# Designing a nanobody against Immunity protein 53

An aspartate lies among tryptophan, methionine and leucine side chains on the strands of the target, Immunity protein 53 from Pseudomonadota. The starting nanobody covers this patch and a neighbouring glycine-rich loop, mainly with its CDR1 and CDR2 loops.

Target sequence: MRDPDHLAWLANWYGLQCDGDWEHQDGIRIETLDNPGWMVTVSLTGTELEARAFTATGSGETMGGDGDPKTRWHDCQVASGEFRGACGVFDLGRVLGIFRDWAESRPG

Starting binder: QVQLVESGGGLVQPGRSLRLSCAASGYTDSIHYMAWYRQAPGKQRELVASIFYLGPTYYADSVKGRFTISRDNGKNTVYLQMNSLKPEDTAVYYCNVEGNEYWGQGTQVTVSS

The two are predicted to dock like this:
């Protein structure tokens, strides 16, 4: 089964936000975590998502990586003008998908 | 401006417990990532435990089963319950939030006979 290409989607979304200023602030960061895992940070300031509600979404009180890179987990929130998604080694696509689904949703 | 205030350290005998607290101020929203690090003399600062907003945790192998991290999201406060303390746990303990460059003064934990 082919996974959705969330990376290509993110690249296009990023391109649409570039106006000569936004991409010089924080833009988008994808970094590794010591858990192990990933952290995705997307600046929302100046984007259409800045005021859009996001309900914190994640795996909850599961282990966030106990040194085992196979442990699946994620924790996503919007705060301080940023989307922040942390996750396990094999969960980056899940976090990018959560961001995409939120960005493409139109609250009622 | 962000401020981090650690407390709860002390001198204890091996096998005893301590509970550390760290209050983070200067934030208007909930904090996503909160963590405890420690630094023993002559060593690099190392991650001890971390916790994300909805509860996923990480523990260094050296403390698993003995230490428990928790947080109070309403107070932007993170805790470290340290049980079965060993001399090897002797260090200055620092909290950190969001991985930023701000560190408090830390709280000394000394475990010795």

Numbering runs sequentially along each chain, not by an antibody scheme. All structures and binding effects here come from computation, not experiment.

## CDR2 along the target's strands and loops

Problem: Binder Leu54 rests against target Ala56, Thr57 and Asp75, and its backbone hydrogen-bonds to that aspartate. How would binding shift with alanine in its place?

Solution: It would probably weaken greatly, so leucine stays. No reliable pose emerges to explain the loss.

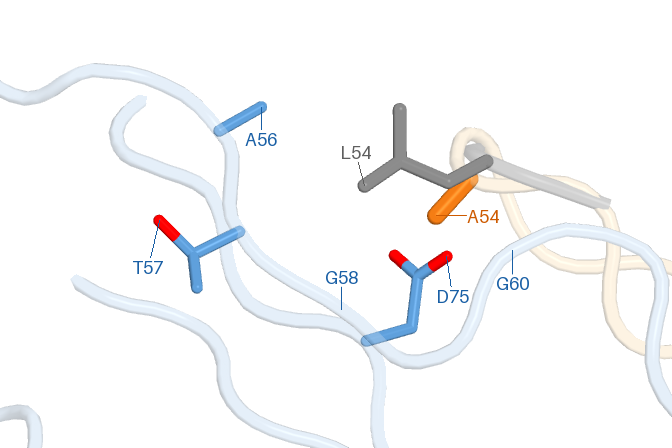
Alanine in place of Leu54, overlaid on the earlier pose near target Ala56, Thr57 and Asp75, with the old side chain gray, the new orange and target residues blue. Dashes in these pictures mark polar contacts in a single prediction; the text follows the consensus of the predictions, so the two can differ.

Problem: Binder Tyr53 touches target Ala56 and Gln77, Pro56 touches target Gly60, Trp73 and Asp75, and Tyr58 touches target Asn35. Are glycine, threonine and leucine in their respective places bad news for binding?

Solution: No, the prediction is good news, and all three are kept. Thr56 hydrogen-bonds to target Asp75 and the His74 backbone, Leu58 reaches target Asn35, Asp66 and Trp73, and Gly53 makes little contact. The new bonds may help, but no single edit can take the credit.

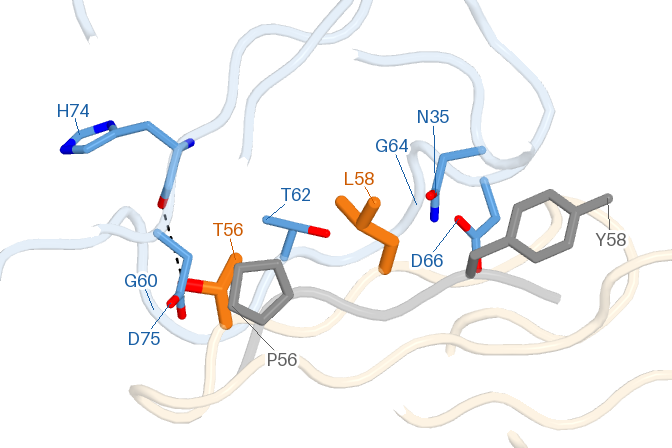
Threonine in place of Pro56 and leucine in place of Tyr58, near target Asn35, Asp66, His74 and Asp75.

Problem: Binder Ser50 hydrogen-bonds to target Asn35 and Asp66. Is tyrosine in its place expected to enhance or reduce affinity?

Solution: A sharp reduction is expected, and serine stays. The variant has no dependable pose, perhaps because the ring cannot fit this polar space.

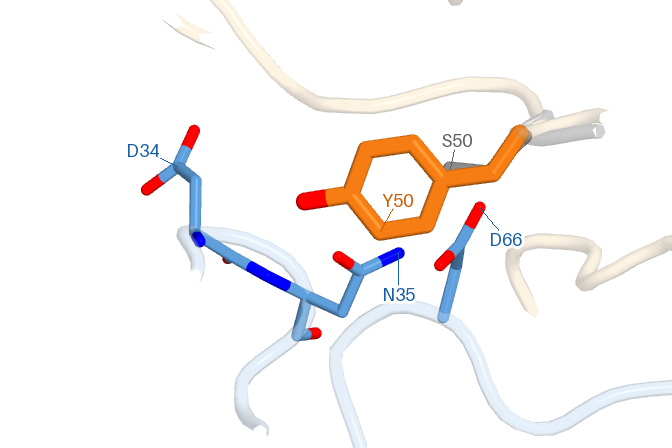
Tyrosine in place of Ser50, overlaid on the earlier pose near target Asp34, Asn35 and Asp66.

Problem: Binder Tyr59 bonds backbone to backbone with target Gly64, Gly65 and Asp66. Would binding be better or worse with phenylalanine in its place?

Solution: Neither; predicted binding is similar, and tyrosine stays. Of those partners, Phe59 keeps only Asp66, and binder Thr57 loses a bond to target Thr62. The tyrosine hydroxyl seems dispensable.

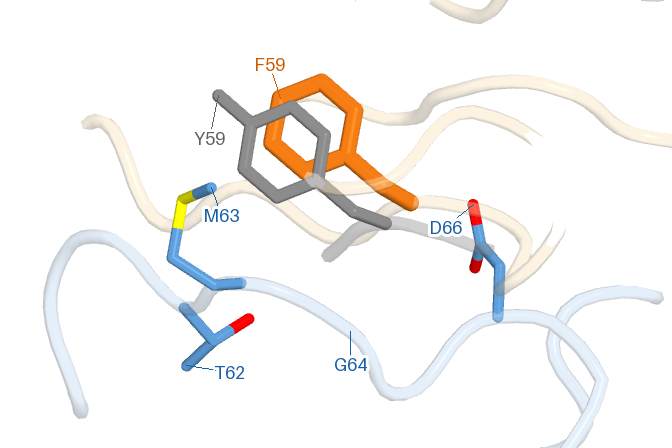
Phenylalanine in place of Tyr59, near target Thr62, Gly64 and Asp66.

Problem: Binder Thr57 pairs with the backbone of target Gly60 and Thr62, and its hydroxyl also bonds to the latter. Which binds more strongly, a variant with tyrosine here or the best design so far?

Solution: The best design so far, by a wide predicted margin. The variant cannot be placed with confidence; a long aromatic side chain probably cannot reproduce threonine's short-range bond.

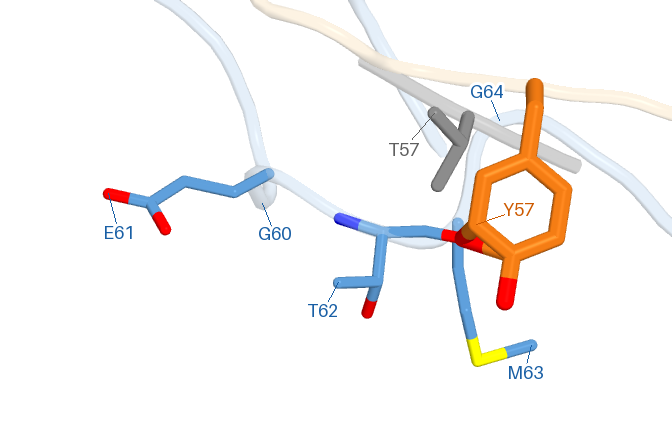
Tyrosine in place of binder Thr57, beside target Gly60 through Gly64.

Problem: Binder Tyr33 grazes target Asn35, Leu58 contacts target Asn35, Asp66 and Trp73, and Tyr59 bonds to the glycine-rich loop. How would binding shift with phenylalanine in place of both Tyr33 and Leu58, and alanine in place of Tyr59?

Solution: It would likely weaken severely, so all are dropped. With no trustworthy pose, the responsible edit is unknown.

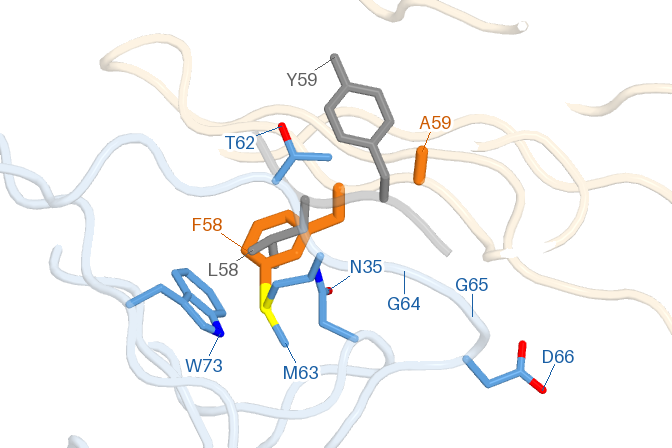
Phenylalanine in place of Leu58 and alanine in place of Tyr59, near target Asn35, Asp66 and Trp73.

Problem: Binder Thr57, Leu58 and Tyr59 follow the target loop from Gly60 to Asp66. Are valine, methionine and proline in their respective places bad news?

Solution: Yes, very bad news for predicted binding, and none is kept. No convincing complex results. Valine lacks a hydroxyl and proline a backbone NH, so either might disrupt bonding to the loop.

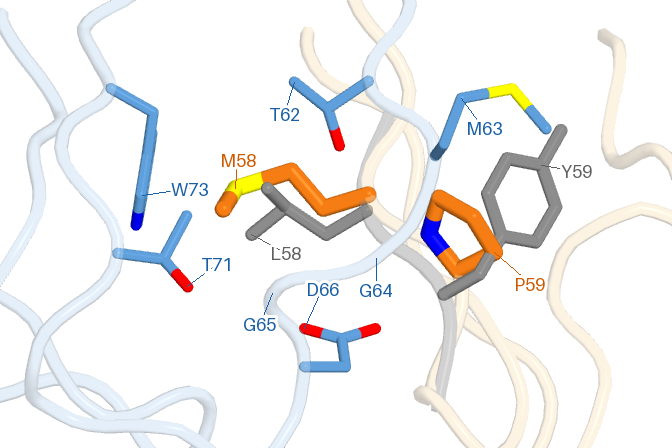
Methionine in place of Leu58 and proline in place of Tyr59, overlaid on the earlier pose near target Gly64, Asp66 and Trp73.

Problem: Is glycine in place of binder Ser50, the partner of target Asn35 and Asp66, expected to enhance or reduce affinity?

Solution: It is expected to reduce it greatly, so serine remains. The pose is uncertain. Since both larger and smaller replacements fail, serine's precisely placed hydroxyl probably matters.

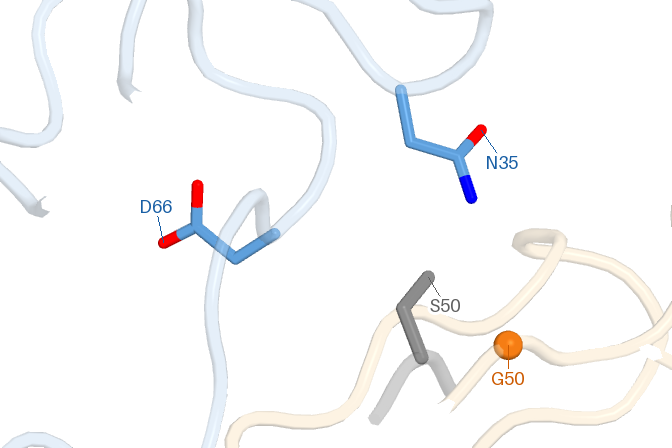
Glycine in place of Ser50, near target Asn35 and Asp66.

## CDR1 and CDR2 around target Asp75

Problem: Binder Ser30 bonds through its backbone to target Arg84, Thr56 bonds to target His74 and Asp75, and Tyr59 to the glycine-rich loop. Would binding be better or worse with isoleucine, tryptophan and arginine in their respective places?

Solution: Worse, by prediction, and the edits are discarded. Ile30 keeps its bond, while Arg59 holds only target Gly65. Trp56 lies against target Ser59, Gly65 and Trp73 without threonine's hydrogen bonds. Such losses may outweigh a salt bridge gained between binder Glu98 and target Arg84.

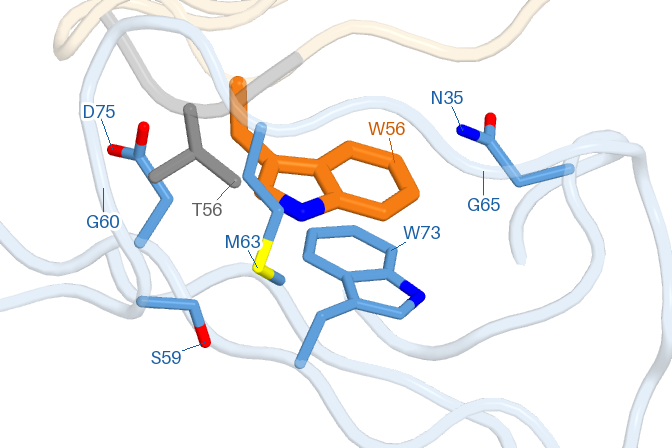
Tryptophan in place of Thr56, near target Ser59, Gly65, Trp73 and Asp75.

Problem: Binder His32 sits against target Met39, Gln77 and Arg84 and hydrogen-bonds to Asp75. Which binds more strongly, a variant with phenylalanine here or the best design so far?

Solution: The variant is predicted stronger and is carried forward. Phe32 gives up the hydrogen bond, keeps the packing and adds target Ala86. A nonpolar ring probably suits the methionine and alanine better.

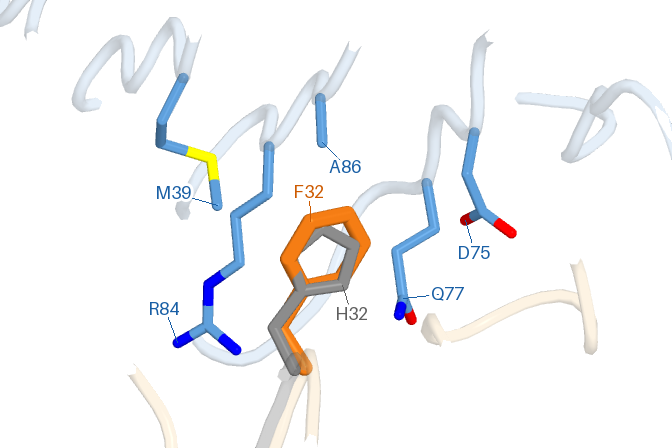
Phenylalanine in place of His32, among target Met39, Gln77, Arg84 and Ala86.

Problem: Binder Leu54 now touches target Ala56 and Thr57, with a backbone bond to Asp75. How would binding shift with alanine in its place in this design?

Solution: It would probably strengthen greatly, and alanine is adopted. Ala54 keeps those contacts, while the backbones of binder Gly55 and Thr57 gain bonds to target Asp75 and Thr62, respectively. The smaller residue may let CDR2 settle closer. The same edit fails in the starting design, so its benefit evidently depends on edits adopted since.

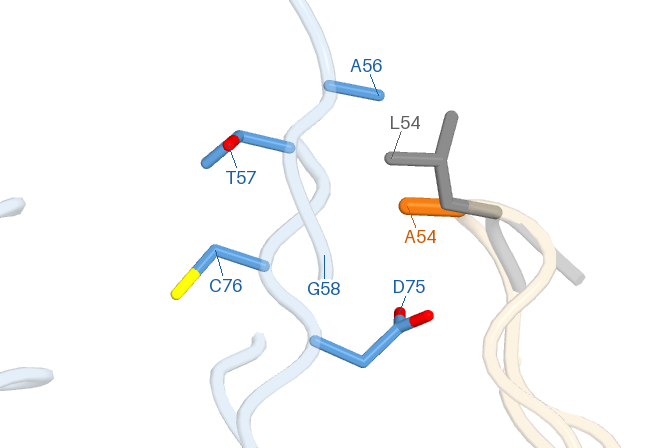
Alanine in place of Leu54, near target Ala56, Thr57 and Asp75.

Problem: Binder Phe52 nestles among target Leu33, Trp73, Asp75 and Ala86. Is tyrosine in its place bad news?

Solution: Yes, modelled binding weakens, so phenylalanine stays. Tyr52 gains a hydrogen bond to target Asn35 but leaves Leu33, suggesting that accommodating the hydroxyl costs nonpolar packing.

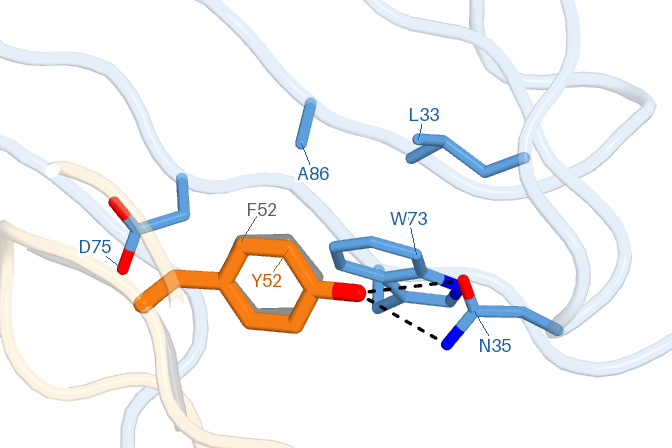
Tyrosine in place of Phe52, near target Leu33, Asn35 and Trp73.

Problem: Binder Ser30 makes backbone bonds to target Ser80 and Arg84, as Gly53 does to target Asp75, while Thr56 bonds to target Ser59, His74 and Asp75. Are aspartate, tyrosine and isoleucine in their respective places expected to enhance or reduce affinity?

Solution: A large reduction is expected, and none is retained. Tyr53 gains packing against target Ala56 and Gln77, but Asp30 loses target Ser80, Ile56 makes no side-chain hydrogen bonds, and binder Thr57 loses its backbone pairing. Added packing seems a poor substitute for these bonds.

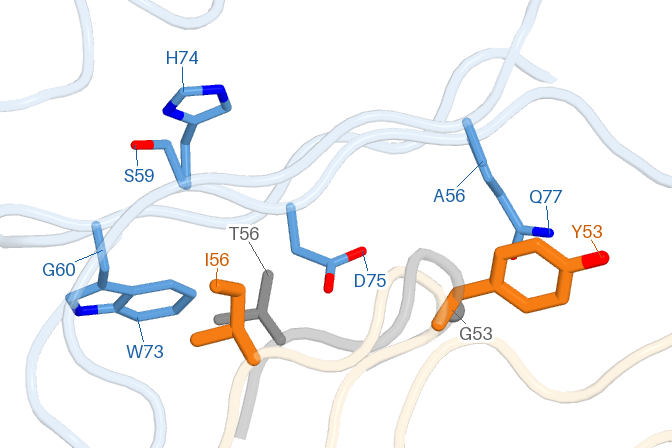
Isoleucine in place of Thr56 and tyrosine in place of Gly53, near target Ala56, His74, Asp75 and Gln77.

Problem: Binder Phe32 covers target Met39, Asp75, Gln77 and Arg84 through Ala86. Would binding be better or worse with leucine in its place?

Solution: Worse, as computed, so phenylalanine remains. Leu32 reaches only target Met39 and Arg84, and binder Asp29 and Ser30 let go of target Ser80. A broad, flat ring apparently fills this surface better.

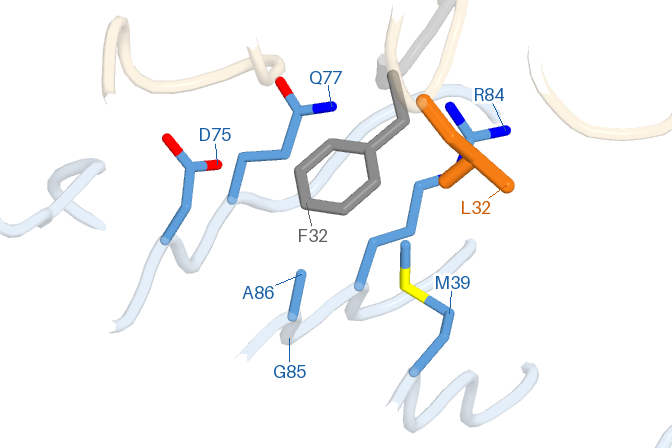
Leucine in place of Phe32, near target Met39, Gln77 and Arg84.

Problem: Binder Ala54 touches target Ala56 and Thr57, Thr56 bonds to target Asp75, and Leu58 meets target Asn35, Trp73 and the glycine-rich loop. Which binds more strongly, a variant with leucine, isoleucine and tyrosine in their respective places or the best design so far?

Solution: The best design so far is predicted to be much stronger. The variant finds no secure pose. Extra bulk and the lost threonine hydroxyl are plausible causes that this trial cannot separate.

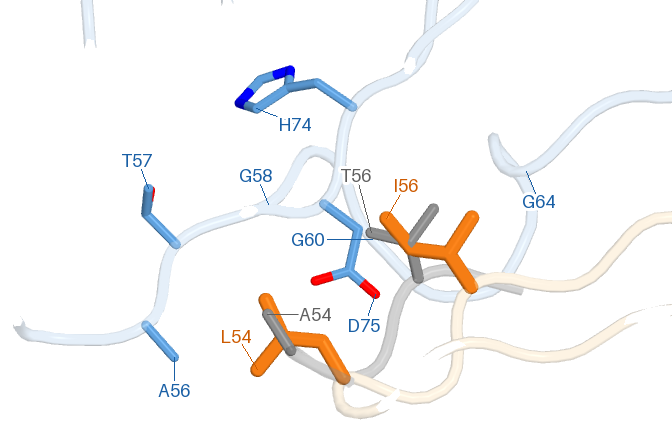
Isoleucine in place of Thr56 and leucine in place of Ala54, near target Ala56, Thr57, His74 and Asp75.

Problem: How would binding shift with tryptophan in place of binder Phe52, which contacts target Leu33, Trp73, Asp75 and Ala86?

Solution: It would likely weaken, and the edit is dropped. Trp52 keeps those contacts and adds target Met39, but binder Tyr37, Thr57 and Tyr59 lose bonds to target Asp34, Thr62 and Gly64, respectively. The larger ring may nudge the interface out of alignment.

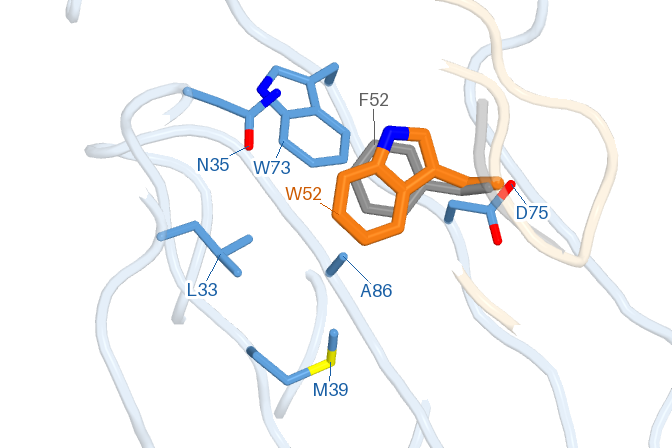
Tryptophan in place of Phe52, among target Leu33, Met39, Trp73 and Ala86.

Problem: Binder Phe52 fills that same patch, Ala54 meets target Ala56 and Thr57, and Leu58 lies against target Trp73 and the glycine-rich loop. Are methionine, leucine and threonine in their respective places bad news?

Solution: Yes, predicted binding is far worse, and all are rejected. No credible pose is available to show why.

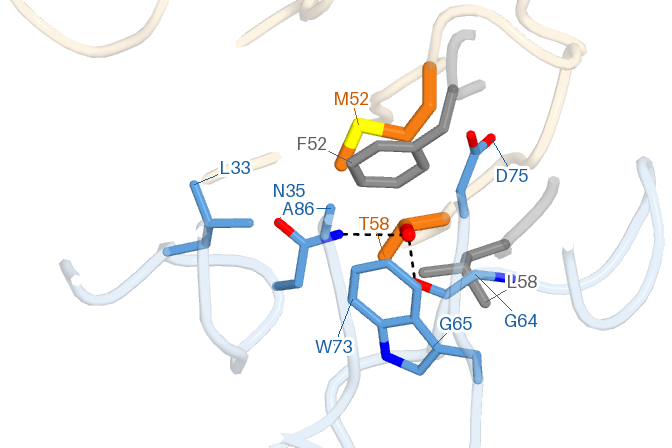
Threonine in place of Leu58 and methionine in place of Phe52, near target Leu33, Asn35 and Trp73.

## The whole interface

The best design overall: QVQLVESGGGLVQPGRSLRLSCAASGYTDSIFYMAWYRQAPGKQRELVASIFGAGTTLYADSVKGRFTISRDNGKNTVYLQMNSLKPEDTAVYYCNVEGNEYWGQGTQVTVSS

It carries Phe32, Gly53, Ala54, Thr56 and Leu58, has a confidently modelled interface, and is predicted to bind far better than the start.

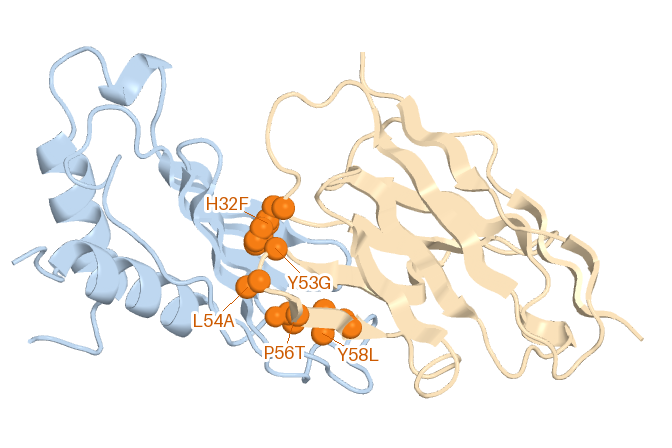
The final complex, with the target pale blue, the binder pale orange and side chains that differ from the start as orange spheres.

The predictions favor phenylalanine at binder positions 32 and 52, covering the target's strands around Leu33, Met39 and Ala86. They favor a compact Gly53, Ala54, Gly55 and Thr56 turn that offers hydrogen bonds to target Asp75, although alanine helps only with the earlier edits in place. Beside the target's loops, they favor small hydroxyl side chains at binder Ser50 and Thr57, with Leu58 supplying packing and Tyr59 backbone bonds.

They disfavor leucine at binder position 32, tyrosine or tryptophan at 52, glycine or tyrosine at 50, and tyrosine at 57. Replacing Thr56 or Leu58 also fares poorly, though only combined edits test this. Extra contact seems worth little here when it disturbs the hydrogen bonds along CDR2.